The target is a bacterial CRISPR-associated protein, or possibly one domain of it, and the binder is a nanobody.

Target sequence: MVRQVYSEMERCHSNKNTTWFVTRHAGAQEWAFDEGLKVDQVVDHLDTDEVKKGDIVIGSLPVNMVASLNEKGVRYFHLILQIPREMRGKHLSADRMRSFGARIEEYVVVKRTKKIVDNDINENFAR

Starting nanobody: QVQLVESGGGLVQAGGTLKLSCAASGSTSSIQLMAWYRQAPGKQRELVASISIIGPTDYADSVKGRFTISKDNAENTLYLRMNSLKPEDTAVYYCKARVHGRGGRYDYWGQGTQVTVSS

The two are predicted to dock like this:
Amino acid sequence: MVRQVYSEMERCHSNKNTTWFVTRHAGAQEWAFDEGLKVDQVVDHLDTDEVKKGDIVIGSLPVNMVASLNEKGVRYFHLILQIPREMRGKHLSADRMRSFGARIEEYVVVKRTKKIVDNDINENFAR
Amino acid sequence: QVQLVESGGGLVQAGGTLKLSCAASGSTSSIQLMAWYRQAPGKQRELVASISIIGPTDYADSVKGRFTISKDNAENTLYLRMNSLKPEDTAVYYCKARVHGRGGRYDYWGQGTQVTVSS
């Protein structure tokens, strides 16, 4: 409630876009600060209703969510890490993120549309 | 594996304007931050301005309001527009690109371009 009202007031007065970092890595905030990334919000889960056109989202989101964000005019940067197998699923410190080559790259994901195209593809595979 | 080539330096009178360019080539998709540094004779190299891959910029206090950093992602070219130049801005200006990989950060530097501001 209060959070939503706050966001609406800010957009009316400042026209400021929000940069979201969607991550569960314990070191994410420190890593982002050290890299000079000006992140406004660090969240475990993204509420897409709070994300507005012109916002930036950094994270490791499913491609369908990225496509939805891109359709809203939201820029998406994917967090890339070369995580060793034994470390997968763990919450990383900033030092571990750095040593595993943490970086971000911008992606645009487009959902394939039109039943005609999908139907043509499905007919070929149904054989 | 990033190569940086600066241009646009020269001699200019105080109060003048200059625009520096830094063309980046090679593995440019891995660049996380680009920056301009400068080094005056007998001084240490200092940060002038930076621009992150997501867009936000940062400036040294001594150049705020006078200098503008920008990047053309399509041409992989970093710019520094310098207005209201002062003699104390005289320095060699260097372009830097920060790339992240296994084991940490890697910085690539251009060879620099001389800026001289006469009074």

The site combines a hydrophobic patch (Leu37, Ile56, Ile58, Phe77 and Ile104) with the helical acids Asp34 and Glu35 and the basic residues Lys38, Arg98 and Arg103. Numbering is sequential along each chain, not by an antibody scheme. All structures and binding outcomes here are computed predictions, not measurements. Each design is made from, and compared with, the best one so far, called the template.

## Design 1: position 29

The first replacement is Ser29 to Val in CDR1, where serine grazes target Glu105. Judged against the template, the predicted hold on the target is neither firmer nor looser. Valine also only grazes Glu105, suggesting that this position is peripheral. Serine stays.

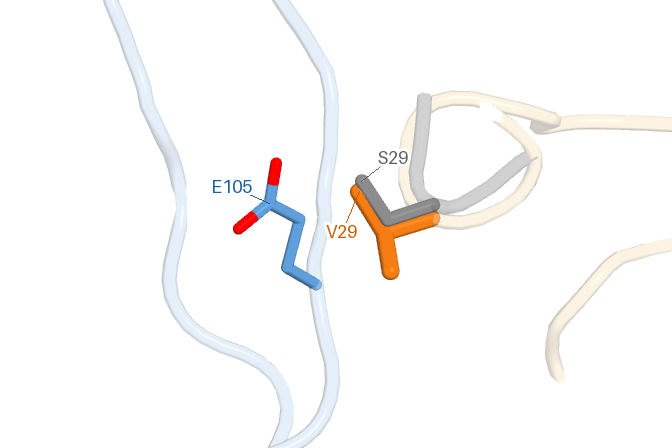
Ser29 to Val beside target Glu105, with the old side chain gray, the new one orange and target residues blue. Only one of the repeated predictions is pictured each time, with dashes for its possible hydrogen bonds; only those that persist from model to model count as bonds in the text.

## Design 2: position 100

His100 to Ser replaces a CDR3 residue that packs against target Glu35, Ala102 and Arg103 and hydrogen-bonds to Glu35 and the Ala102 backbone. The predicted consequence for complex formation is a gain. Serine keeps only the Glu35 bond, and binder Gln32 stops packing on target Ile104. The contacts do not explain the gain, though a small polar group may fit more easily here. This becomes the template.

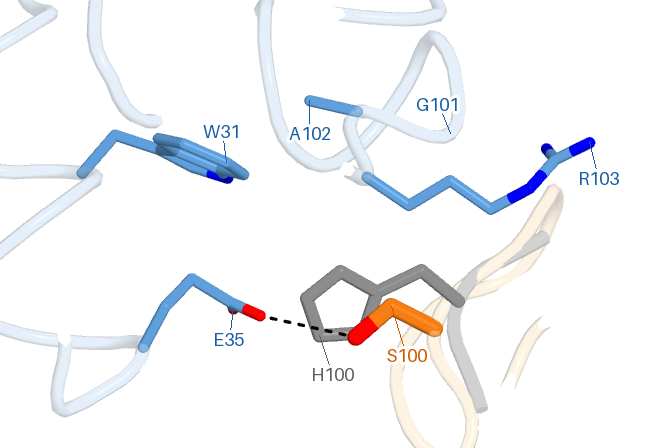
His100 to Ser with target Glu35, Ala102 and Arg103.

## Design 3: positions 29 and 30

Ser29 to Tyr and Ser30 to Lys change CDR1 residues that brush target Glu105 and Arg103, respectively. Predicted binding is preserved. Tyrosine skims both target residues, while lysine packs against Arg103, where like charges may offset the added contact. Neither replacement is kept.

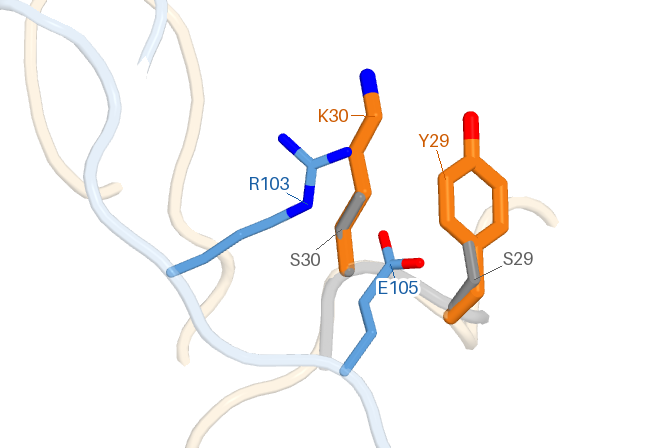
Ser29 to Tyr and Ser30 to Lys with target Arg103 and Glu105.

## Design 4: position 32

Gln32 to Ser shortens a CDR1 side chain that lies against target Arg103 and hydrogen-bonds to the Ile104 backbone. The computed verdict is far worse. Serine bonds to target Glu35 instead, and binder Arg105 loses its salt bridge to that acid. Serine is probably too short to reach the strand that glutamine holds, so glutamine stays.

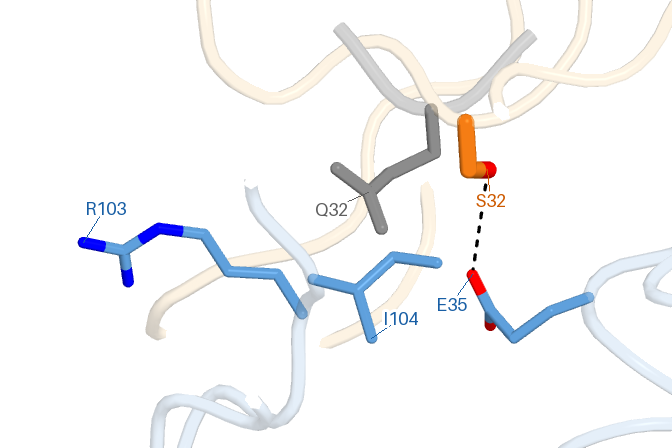
Gln32 to Ser with target Glu35, Arg103 and Ile104.

## Design 5: positions 32 and 54

Gln32 to Leu alters the same strand contact, while Ile54 to Phe in CDR2 enlarges a residue resting on target Leu37 and Phe77. The predicted hold is far looser than the template's. No reliable bound arrangement emerges, so new contacts cannot be described. Leucine has no side-chain hydrogen bond to offer and phenylalanine may crowd the patch, but their effects cannot be separated. Both are discarded.

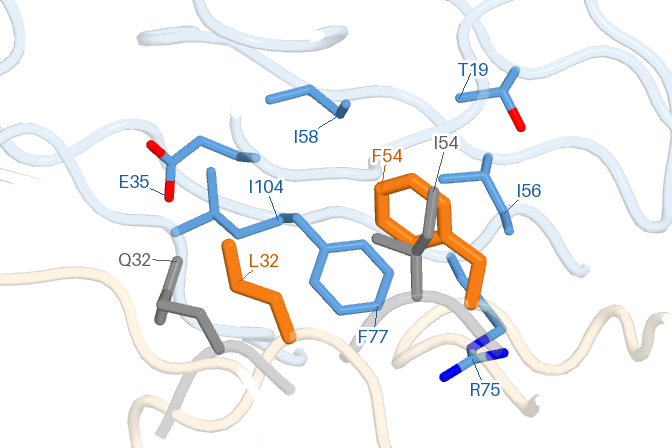
Gln32 to Leu and Ile54 to Phe with target Ile56, Ile58, Phe77 and Ile104.

## Design 6: positions 56 and 102

Pro56 to Gly in CDR2 removes a ring that packs on target Lys38, and Arg102 to Tyr in CDR3 replaces a hydrogen-bond partner of target Gln82. Modelled binding is improved. Glycine makes no lasting contact, and tyrosine packs against Gln82. A neutral ring may suit this area near target Phe100 and Arg103, or glycine may relax CDR2; either could account for the gain. Both enter the template.

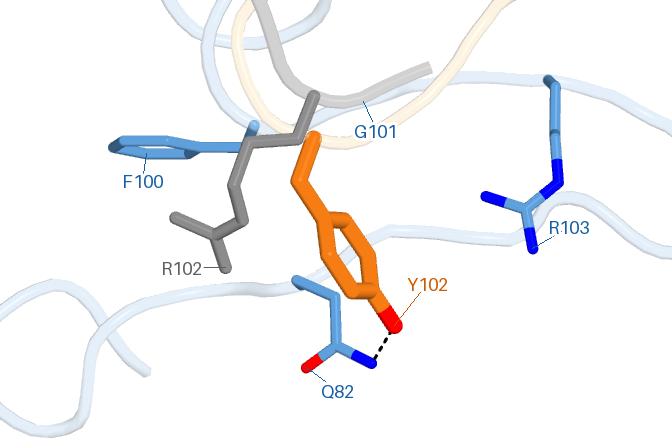
Arg102 to Tyr with target Gln82, Phe100 and Arg103.

## Design 7: positions 52 and 101

Ser52 to Asn changes a CDR2 residue in slight contact with target Gly36 and Leu37. It comes with Gly101 to Val in CDR3, where glycine skims target Arg98, Gly101 and Arg103. The prediction is no difference. Asparagine bonds to the Gly36 backbone and packs on Leu37, while valine remains marginal. Binder Thr57, however, loses its backbone hydrogen bond to target Lys38, perhaps cancelling any benefit. The template stands.

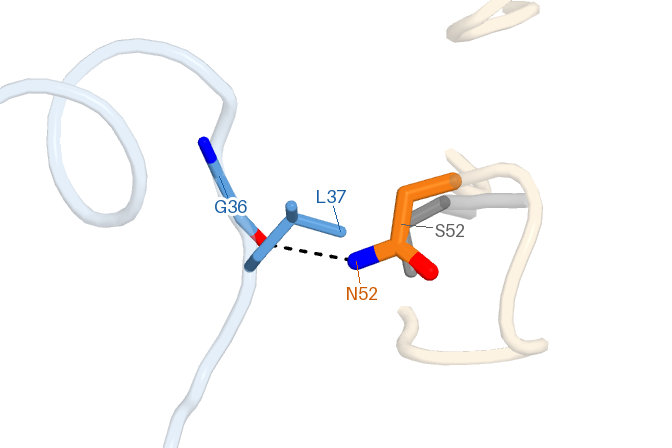
Ser52 to Asn with target Gly36 and Leu37.

## Design 8: positions 30 and 102

Ser30 to Gly removes a hydroxyl that, in this template, bonds to target Glu105, and Tyr102 to Leu replaces the ring lying on target Gln82. The predicted hold is about as firm as before. Glycine has no steady contact, whereas leucine packs on target Gln82 and Phe100. Unless the effects cancel, the Glu105 bond is dispensable and position 102 need not be aromatic. Neither is retained.

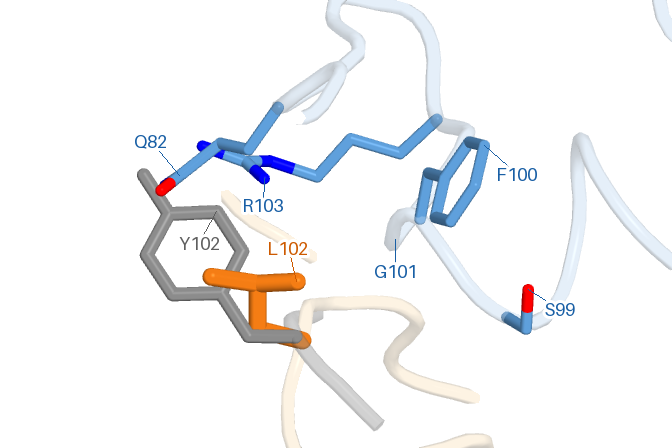
Tyr102 to Leu with target Gln82 and Phe100.

## Design 9: positions 52 and 102

Ser52 to Arg puts a long, charged side chain where serine brushes target Gly36 and Leu37, and Tyr102 to Arg restores the original residue at the contact with target Gln82. The modelled result is a large loss in complex formation. Binder Arg52 packs on target Glu35 and Gly36 and bonds to the Glu35 backbone, but binder Arg102 scarcely reaches Gln82. Binder Ile54 gains contact with target Ile104, while Thr57 loses its bond to target Lys38. A displaced CDR2 and weaker packing at 102 may both contribute. The pair is dropped.

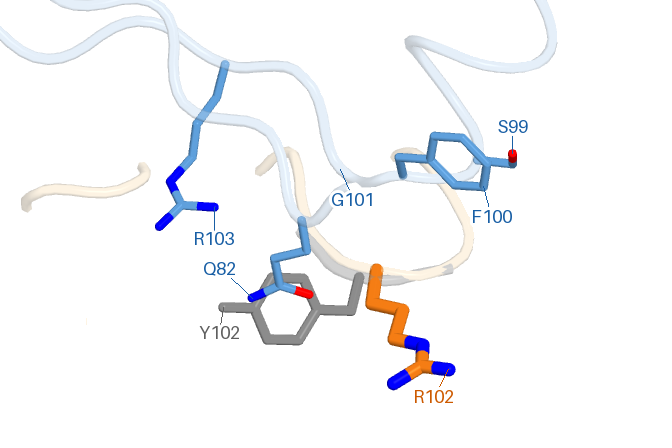
Tyr102 to Arg with target Gln82, Phe100 and Gly101.

## Design 10: position 32

Gln32 to Val replaces the side chain that here packs on target Arg103 and Ile104 and bonds to the Ile104 backbone. Predicted binding is severely impaired. Valine rests on target Leu37 instead, and binder Leu33 meets target Gly36, but binder Gly103 loses its backbone bond to target Ser99. Serine and valine now point to the same inference: this position needs both the reach and the amide of glutamine, which stays.

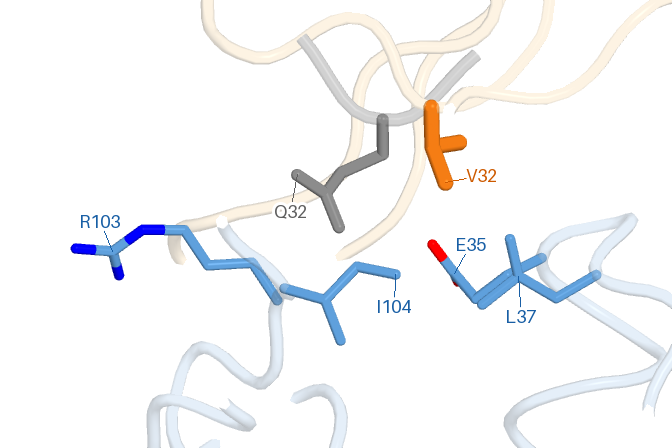
Gln32 to Val with target Leu37, Arg103 and Ile104.

## Design 11: position 100

Ser100 to Arg enlarges a residue now in light contact with target Glu35, Ala102 and Arg103. The computed verdict is worse. The new arginine forms a salt bridge with Glu35 and packs on Arg103, but binder Arg105 loses its links to target Asp34 and Glu35. The two arginines probably compete for one acid, and like histidine, arginine may be too bulky here. Serine is kept.

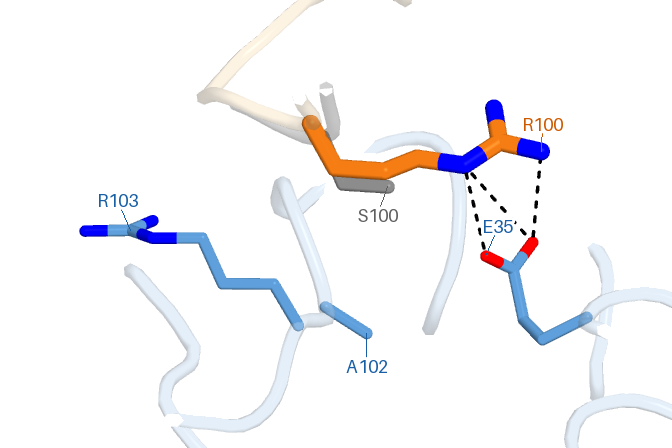
Ser100 to Arg with target Glu35, Ala102 and Arg103.

## Design 12: positions 100 and 105

Ser100 to Arg is repeated alongside Arg105 to Lys in CDR3. Binder Arg105 bonds to the target Asp34 backbone, pairs with Glu35 and lies against the like-charged target Arg98. The predicted hold is looser than the template's. Binder Arg100 again pairs with Glu35, while lysine finds no stable partner. Since Arg100 is unfavorable alone, this shows only that lysine does not rescue it. Neither is carried forward.

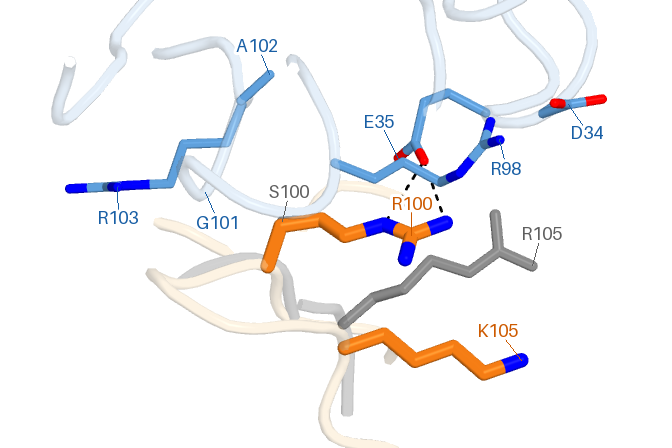
Ser100 to Arg and Arg105 to Lys with target Asp34, Glu35 and Arg98.

## Design 13: position 54

Ile54 to Thr puts a smaller, polar residue where isoleucine packs on target Leu37, Ile56 and Phe77. Complex formation is predicted to suffer a loss. Threonine keeps Ile56 and Phe77 but gives up Leu37, although binder Leu33 gains contact with target Gly36. A hydroxyl in place of hydrocarbon likely complements this hydrophobic patch less well. Isoleucine stays.

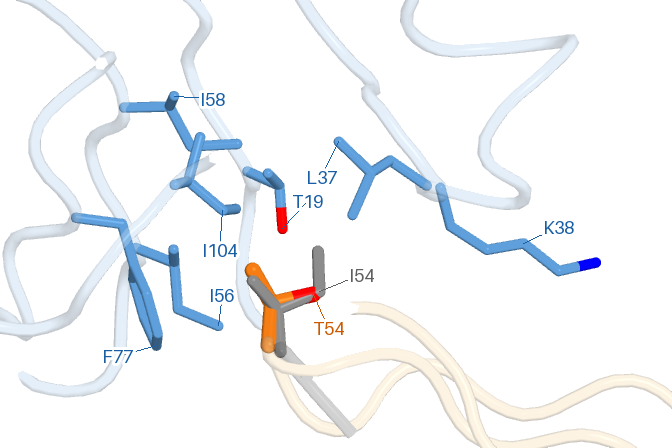
Ile54 to Thr with target Leu37, Ile56, Ile58 and Phe77.

## Design 14: positions 58 and 100

Asp58 to Gly removes a CDR2 acid that grazes target Lys38, and Ser100 to Gly removes the hydroxyl near target Glu35, Ala102 and Arg103. Modelled binding is impaired. Binder Gly58 makes no persistent contact, and Gly100 only skims Ala102 and Arg103. Lost attraction to Lys38, the missing hydroxyl or floppier loops could each be responsible. The template is unchanged.

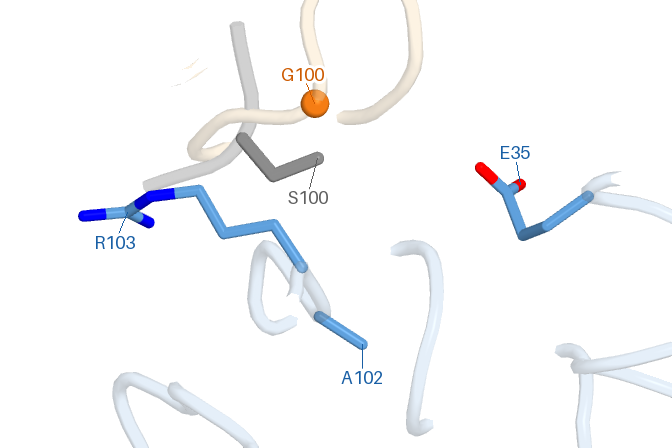
Ser100 to Gly with target Glu35, Ala102 and Arg103.

## Design 15: positions 101 and 102

Gly101 to Arg adds a side chain where the binder skims target Arg98, Gly101 and Arg103, and Tyr102 to Trp enlarges the ring on target Gln82. The prediction shows little difference. Arginine stays marginal, while tryptophan spreads across target Gln82, Pro84 and Phe100. As with leucine, wider packing brings no evident benefit, at least in this pairing. Neither is adopted.

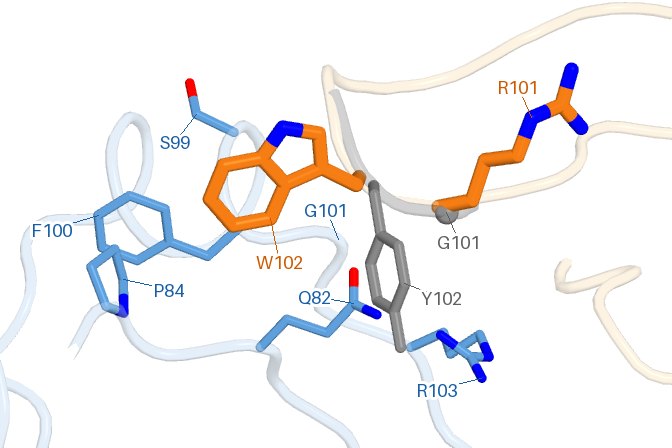
Gly101 to Arg and Tyr102 to Trp with target Gln82, Pro84 and Phe100.

## Design 16: position 98

Arg98 to His changes a binder CDR3 residue that lightly touches target Asp34 and Glu35. The predicted hold is neither firmer nor looser. Histidine bonds to Glu35, but binder Gly103 loses its backbone bond to target Ser99, which may be an even exchange. Arginine remains.

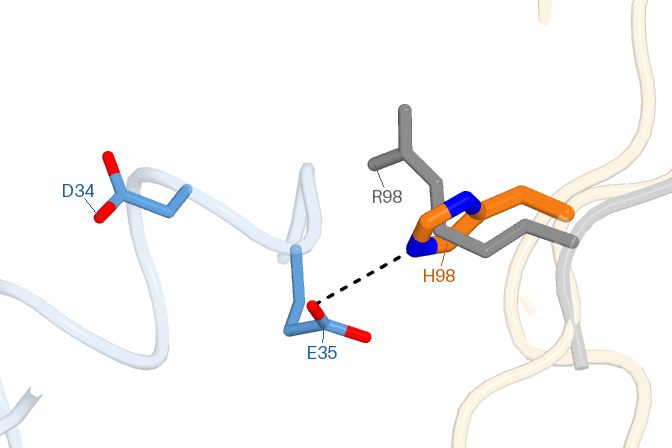
Binder Arg98 to His with target Asp34 and Glu35.

## Design 17: positions 53 and 56

Ile53 to Pro replaces a CDR2 residue that packs on target Ile104, and Gly56 to Asp adds an acid at a position with no steady contact. The predicted effect on complex formation is a gain. Proline keeps the Ile104 contact, while aspartate packs on target Lys38 and hydrogen-bonds to its backbone and to target His13.

The nanobody also shifts. Its Arg98 gains a salt bridge with target Glu35 and its Ser100 bonds to the target Ala102 backbone, while its Arg105 loses the bond to the target Asp34 backbone. Proline may stiffen the loop as aspartate anchors it, but neither is tested alone. Both join the template.

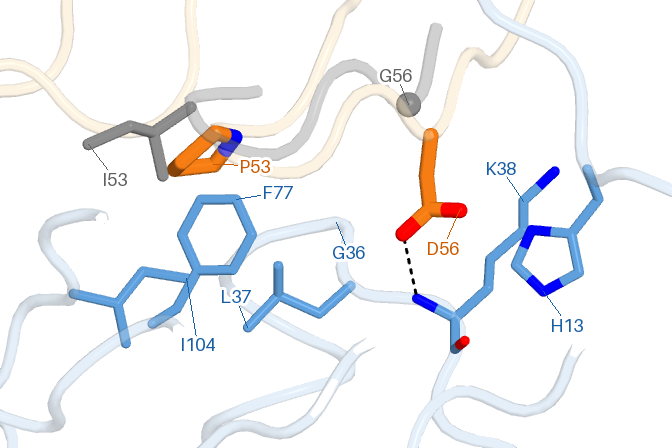
Ile53 to Pro and Gly56 to Asp with target His13, Lys38 and Ile104.

## Design 18: position 51

Ile51 to Trp enlarges a CDR2 residue that has no lasting contact with the target. Predicted binding is severely impaired. Tryptophan makes no such contact either, so the contacts offer no explanation. This position commonly faces into the nanobody fold, where a large ring could distort CDR2. Isoleucine is retained.

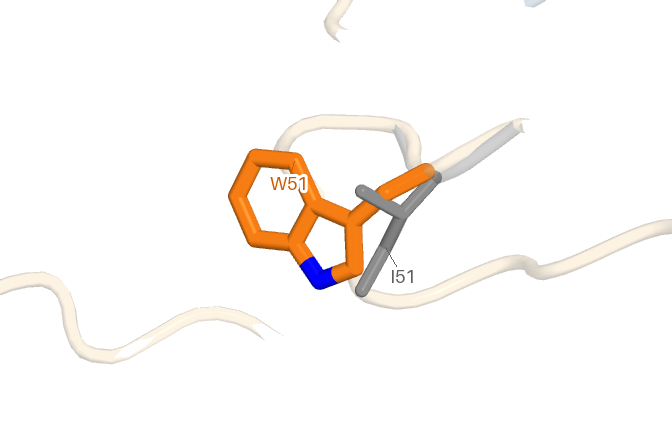
Ile51 to Trp, with the previous binder overlaid on the new pose and no target residue near enough to draw.

## What the target favors

The best design overall is design 17, which differs from the start by Ile53 to Pro, Pro56 to Asp, His100 to Ser and Arg102 to Tyr. It is predicted to bind far better than the starting nanobody, and its interface is modelled with confidence.

Final sequence: QVQLVESGGGLVQAGGTLKLSCAASGSTSSIQLMAWYRQAPGKQRELVASISPIGDTDYADSVKGRFTISKDNAENTLYLRMNSLKPEDTAVYYCKARVSGYGGRYDYWGQGTQVTVSS

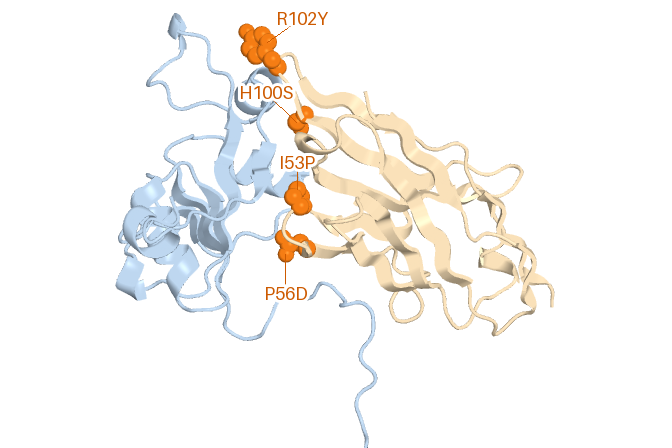
The final complex, with the target pale blue, the binder pale orange and side chains that differ from the start as orange spheres.

The predictions favor glutamine at binder position 32, reaching the target Ile104 backbone, and hydrophobic isoleucine at 54, seated on target Leu37, Ile56 and Phe77. Nearby they favor Pro53 together with Asp56, which joins binder Thr57 and Asp58 in engaging target Lys38.

In CDR3, they favor small, polar serine at 100 and a sizeable neutral residue at 102 against target Gln82 and Phe100, although position 102 is only ever varied alongside another. Binder Arg98 and Arg105 meet the acids Asp34 and Glu35, and binder Gly103 bonds backbone to backbone with target Ser99. Binder positions 29, 30 and 101 appear tolerant.

The predictions argue against shortening Gln32, making position 54 polar, and placing bulky residues at 100 or 51. They also disfavor paired arginines at 52 and 102 and paired glycines at 58 and 100. On this target, a new contact that displaces an established one tends to bring no predicted gain.